Side-chain replacements in a minibinder against endoribonuclease YbeY

The site on endoribonuclease YbeY mixes exposed aromatic rings, charged side chains and an open strand edge. A binder must cover the nonpolar surface while satisfying the polar groups that it shields from water. All structures and outcomes here are computed rather than measured, with each sequence change judged by how a structure prediction model rates the interface.

Target sequence: MNARRPRPRKSSATEPGRRSKGVPSSPGRTPPRPTRVLEISGRQRRFSIDRRALREILVAALLEEMDVVEFELGVHLVGAEEMTAVNETFLQHEGSTDVITFNHAEQPARGVLHGELFVCVDEAQALAPRFKTTWPDEVLRYCVHGFLHLLGHDDLEPSLRRRMKREENRIMRTLRKRFAVTEIARNIRAAT

Starting binder sequence: MKIKLSPKEKKLLKKYVVRLLAEEFFDVQFPGNPELEKLAKSLTPEELEELKEALRERAKSTRR

Modelled complex:
């Protein structure tokens, strides 16, 4: 038994054709590939953030720790002034906060998230010493927290809040073992 | 009002409103449908406020 090469394959073998390596875009009847879009943006300039490193960590959290297989998510990294504007404009609350989450899904679907997060880097920096962490750890935690809200977790009642916090802590421990979370920070001198 | 929007278009327009505000504050370029982008930027202030109110019901603000 030889390998075969159906020589003919040459057809296979010698075709200069256009090849088709793989199928970058889904072909017809195979199941469509799930959408996996995570965009990270923001104009705060006080802290330089490696958006690629943050995206890599967050995608791993979604796929491997939260069982989210399809997502269209935006993460907007903001300072306190921008967060105050978002908080007052959309929620009619005064001042800044840690994270604001908008759920764009009209009906929940298992493993599917659609939404936006606004994450305040100034709050992360300010609160990190109180929790004996660093601001990159806090930014990551705010993102995980927002994703848990999009999954339907709720922290309004004490038992639900404890369950959500346990899940948040479990995910953070796993991510810290797998990634150098400090790589999210690209330290720059204070620009002002 | 002049344009009847499907449920998918309303969902995309809600996302566009949030992203338009992010663009104003954050200089973010949104890849998207040019017709929906143009539609979103043509909304009156009243229409924008209606969309902001609809988004408010789906937003959560959290402090650690």

The 64-residue binder lays its first and third helices against the target and pairs a short C-terminal strand with target residues D98 to T101. Each candidate carries replacements in the template, the best binder so far.

The first candidate is A59->G/R63->W. Both are loop positions: A59 rests against target L91 and F102, while R63 forms a salt bridge with target E123 and a hydrogen bond to the S96 backbone. The candidate scores level with the template and is not kept. G59 makes little contact, and W63 lies across target S96, T97, D98, E123 and L127. The broad indole surface may offset the lost interactions, but the two effects cannot be separated.

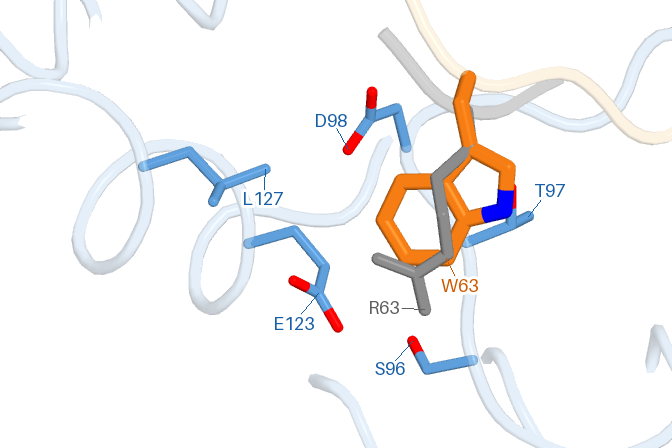
R63->W near target S96, T97, D98, E123 and L127, with the old side chain gray, the new one orange and target residues blue. These views use one predicted model apiece and draw its polar contacts as dashes; the discussion ignores those that don't recur across predictions.

R58->G alters a third-helix residue that hydrogen-bonds to the backbone of target N103 and A105. The replacement is expected to enhance affinity, and this candidate becomes the template. G58 only grazes target T101, but binder P7 and K10 now reach target E106, and binder F25 meets target V86. Removing the long side chain may let the first helix settle closer to the target.

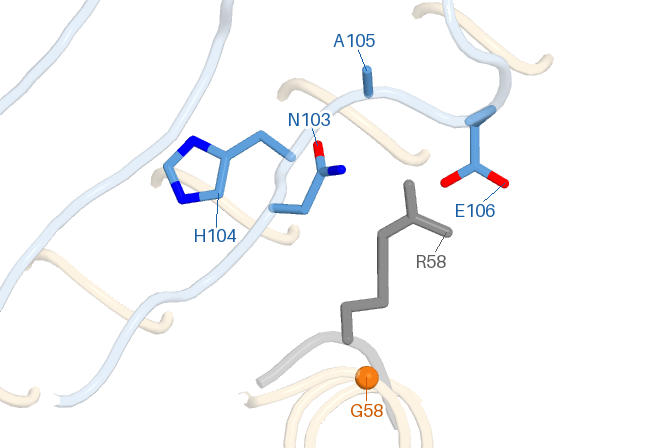
R58->G beside target N103, H104, A105 and E106.

In the first helix, K11->R replaces a lysine that lies against target H104 and H114 and hydrogen-bonds to the latter. This candidate scores above the template and succeeds it. Arginine keeps the same partners, so the contacts do not explain the gain, although its flat guanidinium group may suit the histidine rings.

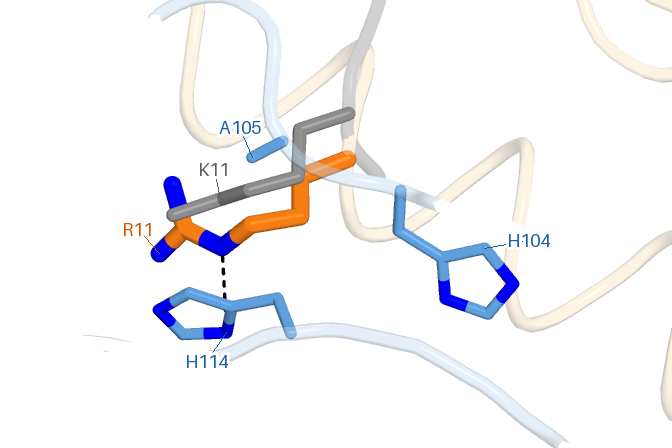
K11->R with target H104, A105 and H114.

F26->G removes a ring that sits in the loop after the first helix and touches target V78 and E82. The result is expected to be a much weaker binder. Glycine merely brushes target R43, and the neighboring binder F25 loses target V86. Lost nonpolar surface and a more flexible loop are both plausible causes.

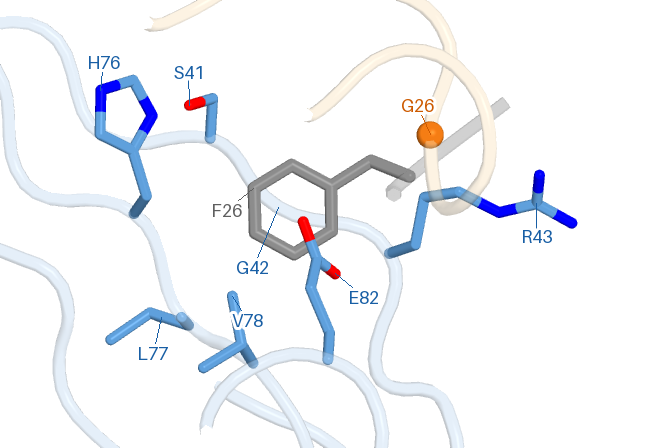
F26->G among target R43, H76, V78 and E82.

K14->R/F26->Y changes the same ring together with a first-helix lysine that contacts target H104 and forms a salt bridge with E106. The pair scores far below the template. R14 keeps target H104 but exchanges the salt bridge for a hydrogen bond to the N103 backbone, and Y26 lies against target R43 instead of V78 and E82. The added hydroxyl may fit poorly where phenylalanine sat, though either replacement could be responsible.

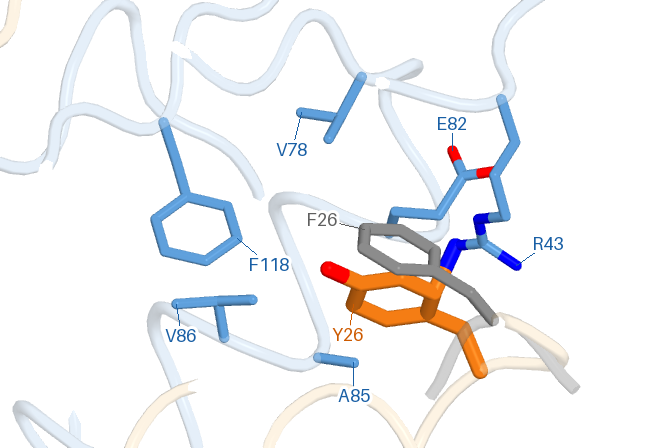
F26->Y, with the old binder laid onto the new pose, near target R43, V78, E82, V86 and F118.

K10->H replaces a first-helix lysine that lies alongside target E106. It is expected to reduce affinity. Histidine retains that contact and adds a hydrogen bond, but binder K15 and R19 lose close contact with target H104 and E116, respectively. A mostly neutral ring probably complements the glutamate less well than a flexible cation does.

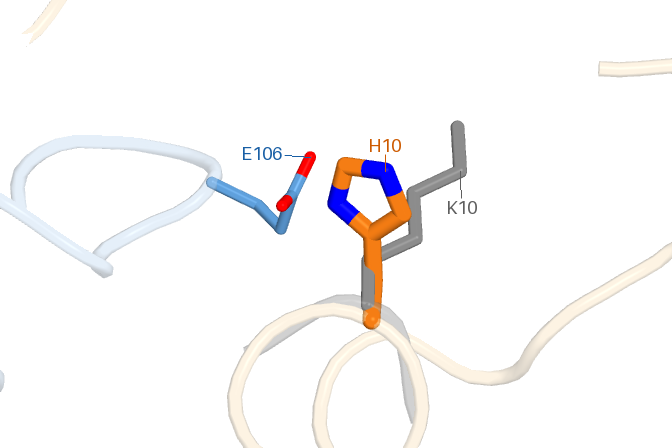
K10->H next to target E106.

F30->Q exchanges a loop residue whose ring touches target S41 and H76. The candidate scores below the template. Glutamine finds no lasting partner on the target, which suggests that a flexible amide cannot substitute for a flat nonpolar face here.

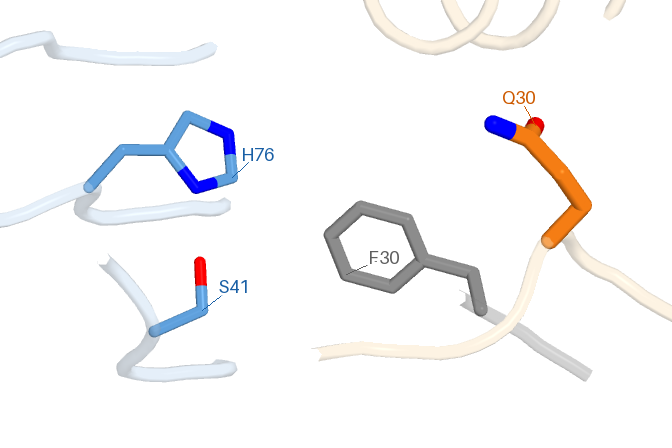
F30->Q with target S41 and H76.

K15->R concerns a first-helix lysine that, in this template, leans on target H104. Predicted affinity is essentially unchanged, and the lysine stays. Arginine keeps that contact and adds a salt bridge with target E72, a pairing that may repay little more than the cost of desolvating the charges.

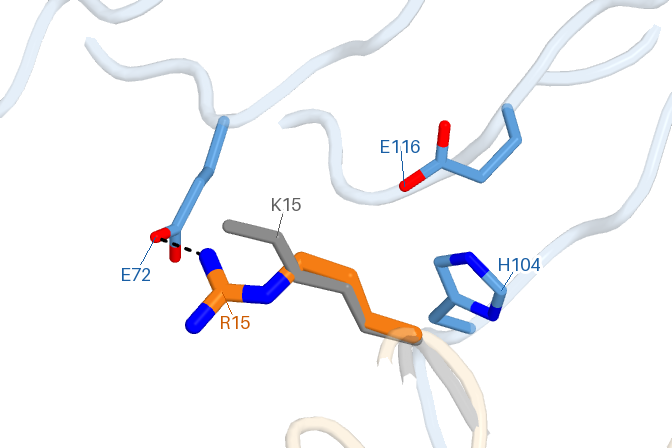
K15->R near target E72, H104 and E116.

A22->N enlarges a small first-helix residue that faces target F118. A weaker binder is expected. Asparagine still touches that ring and hydrogen-bonds to target E82, but binder V18 loses target F102 and binder F25 loses target A85 and V86. The larger polar group appears to disturb the nonpolar contacts on either side.

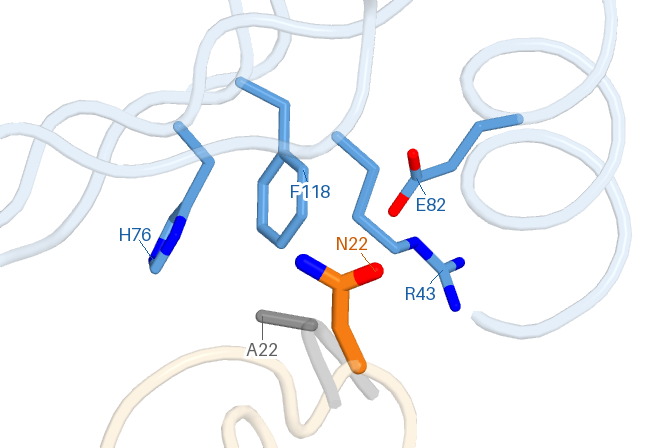
A22->N among target R43, H76, E82 and F118.

In the third helix, R56->N shortens a side chain that lies against target F90 and hydrogen-bonds to its backbone. This replacement is expected to reduce affinity. The hydrogen bond survives, but neither N56 nor binder K52 now covers target F90, so nonpolar contact there seems to be what matters.

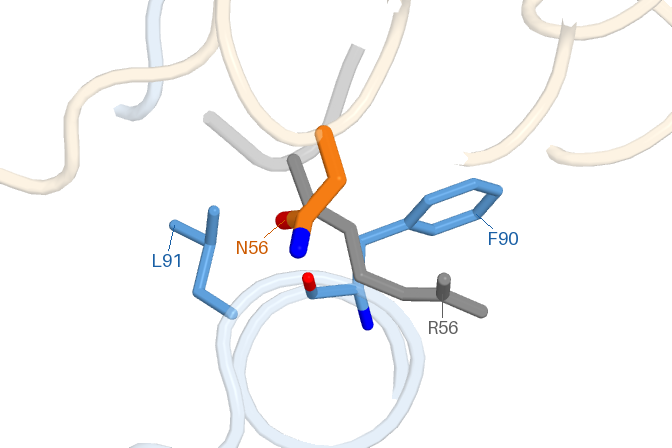
R56->N beside target F90 and L91.

R56->K replaces the same arginine, with its hydrogen bond and close fit to target F90. The candidate scores about the same as the template, which is retained. Lysine loses the hydrogen bond but lies along target F90 and L91. Together with the asparagine result, this implies that a long aliphatic stem counts for more than the polar bond.

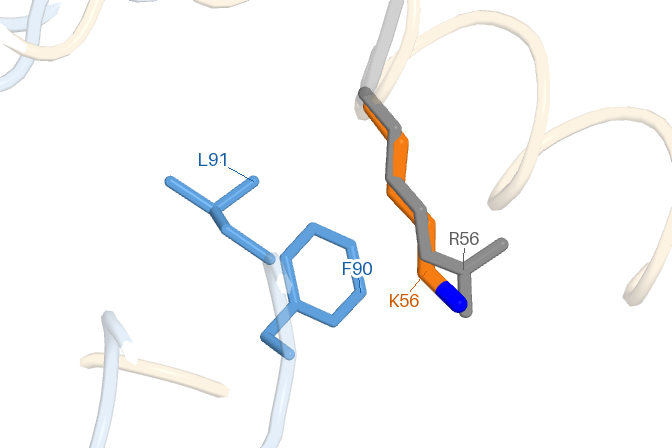
R56->K beside target F90 and L91.

K10->R/R63->K swaps two cations, the lysine next to target E106 and the arginine that engages target E123 and the S96 backbone. The combination is expected to be a stronger binder and becomes the template. R10 forms a salt bridge with target E106, binder V18 gains target H104, and K63 keeps only glancing contacts. The new salt bridge is a plausible contributor, but neither replacement is tested alone.

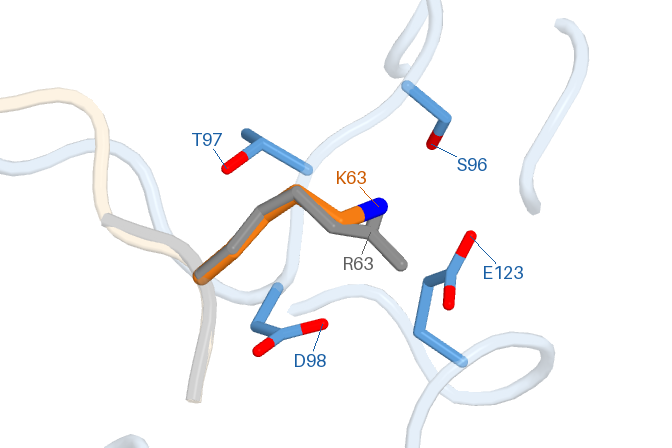
R63->K near target S96, T97, D98 and E123.

V18->A/A22->V shifts bulk one turn along the first helix, where V18 sits among target F102, H104, E116 and F118 and A22 faces target F118. The change is expected to reduce affinity sharply. A18 hardly reaches the target, V22 adds contact with target H76, and binder R11 loses its hydrogen bond to target H114. Extra volume at position 22 apparently cannot make up for the gap at 18.

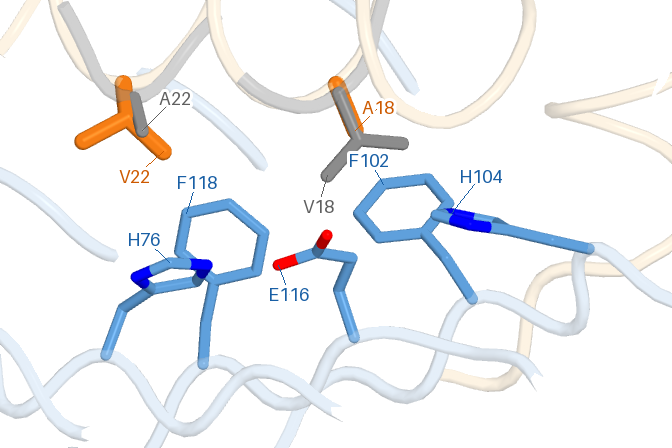
V18->A/A22->V with target H76, F102, H104, E116 and F118.

F30->Y adds a hydroxyl to the loop ring that rests on target H76. It scores below the template. Tyrosine keeps the contact and also hydrogen-bonds to that histidine, so the contacts leave the loss unexplained. The cost of desolvating the hydroxyl is one possibility.

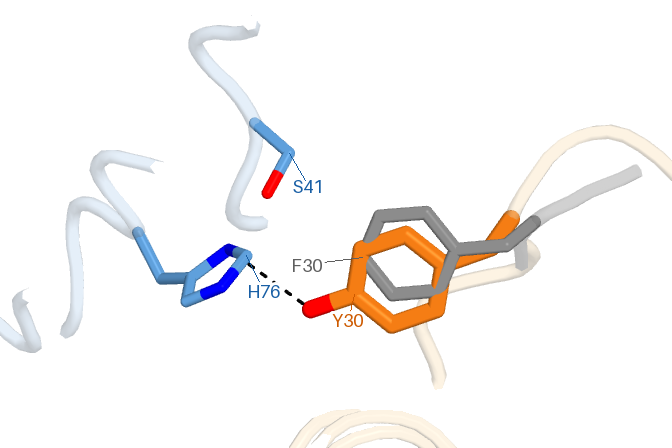
F30->Y with target S41 and H76.

V18->A on its own trims the valine lodged among target F102, H104, E116 and F118. The candidate is expected to be a weaker binder. Alanine only skims target H104 and F118, probably leaving the hollow underfilled. The drop is smaller than with V18->A/A22->V, suggesting that valine at 22 does further harm, at least alongside A18.

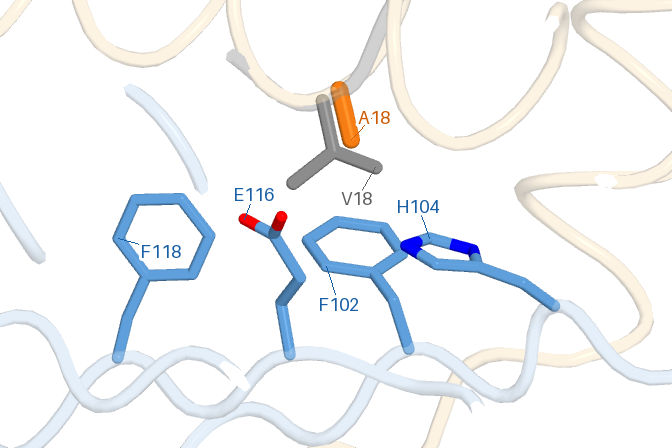
V18->A among target F102, H104, E116 and F118.

K15->Y puts a ring in place of the lysine that touches target H104. No appreciable change in affinity is expected, and the template stands. Tyrosine contacts target E72, H104 and E116 and hydrogen-bonds to the E72 and G115 backbones, while binder R19 loses close contact with target E116. The gains and the loss may cancel.

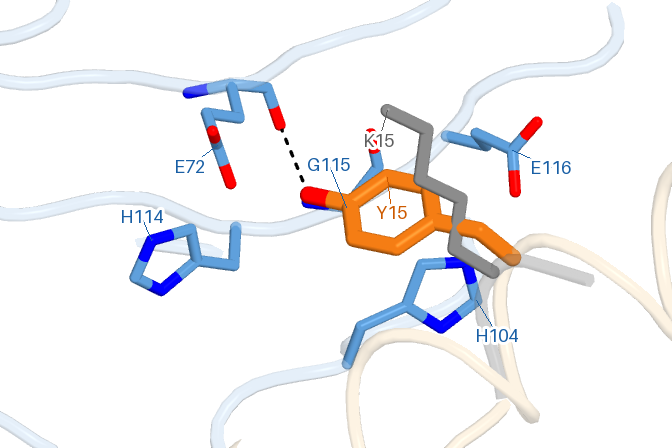
K15->Y near target E72, H104, H114, G115 and E116.

The best design carries K10->R/K11->R/R58->G/R63->K. It scores far above the starting binder, and its interface is predicted with confidence.

Final binder sequence: MKIKLSPKERRLLKKYVVRLLAEEFFDVQFPGNPELEKLAKSLTPEELEELKEALREGAKSTKR

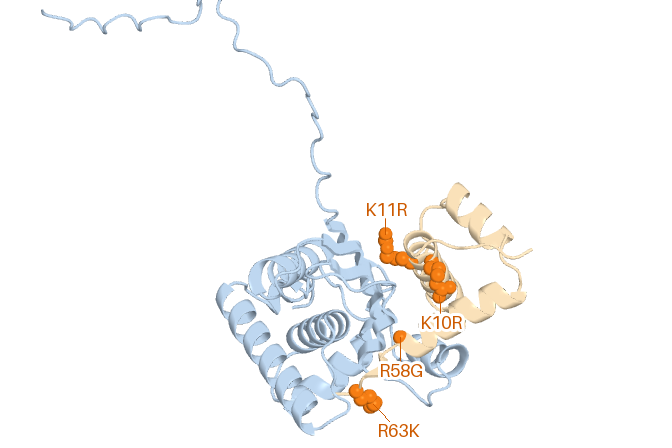
The final complex, with the target pale blue, the binder pale orange and the side chains that differ from the start as orange spheres.

The predictions favor a binder that covers the target's nonpolar surface with closely fitted side chains. These are valine at binder position 18 against target F102 and F118, a small alanine at 22, phenylalanine at 26 against target V78, V86 and F118, and phenylalanine at 30 against target H76. Position 56 needs a long side chain, arginine or lysine, over target F90, and glycine is preferred to arginine at 58. Binder K60 and T62, never varied, supply the backbone pairing with the target strand.

Around this core, the predictions favor cations on the first helix, with arginine at 11 against target H104 and H114 and positive residues at 10 and 14 near target E106. Binder positions 15 and 63 appear more tolerant. The changes to avoid are shrinking positions 18, 26 or 56, enlarging 22, placing histidine at 10, and introducing polar groups at 22, 30 and possibly 26. In these models, an added hydrogen bond does not compensate for a disturbed nonpolar fit.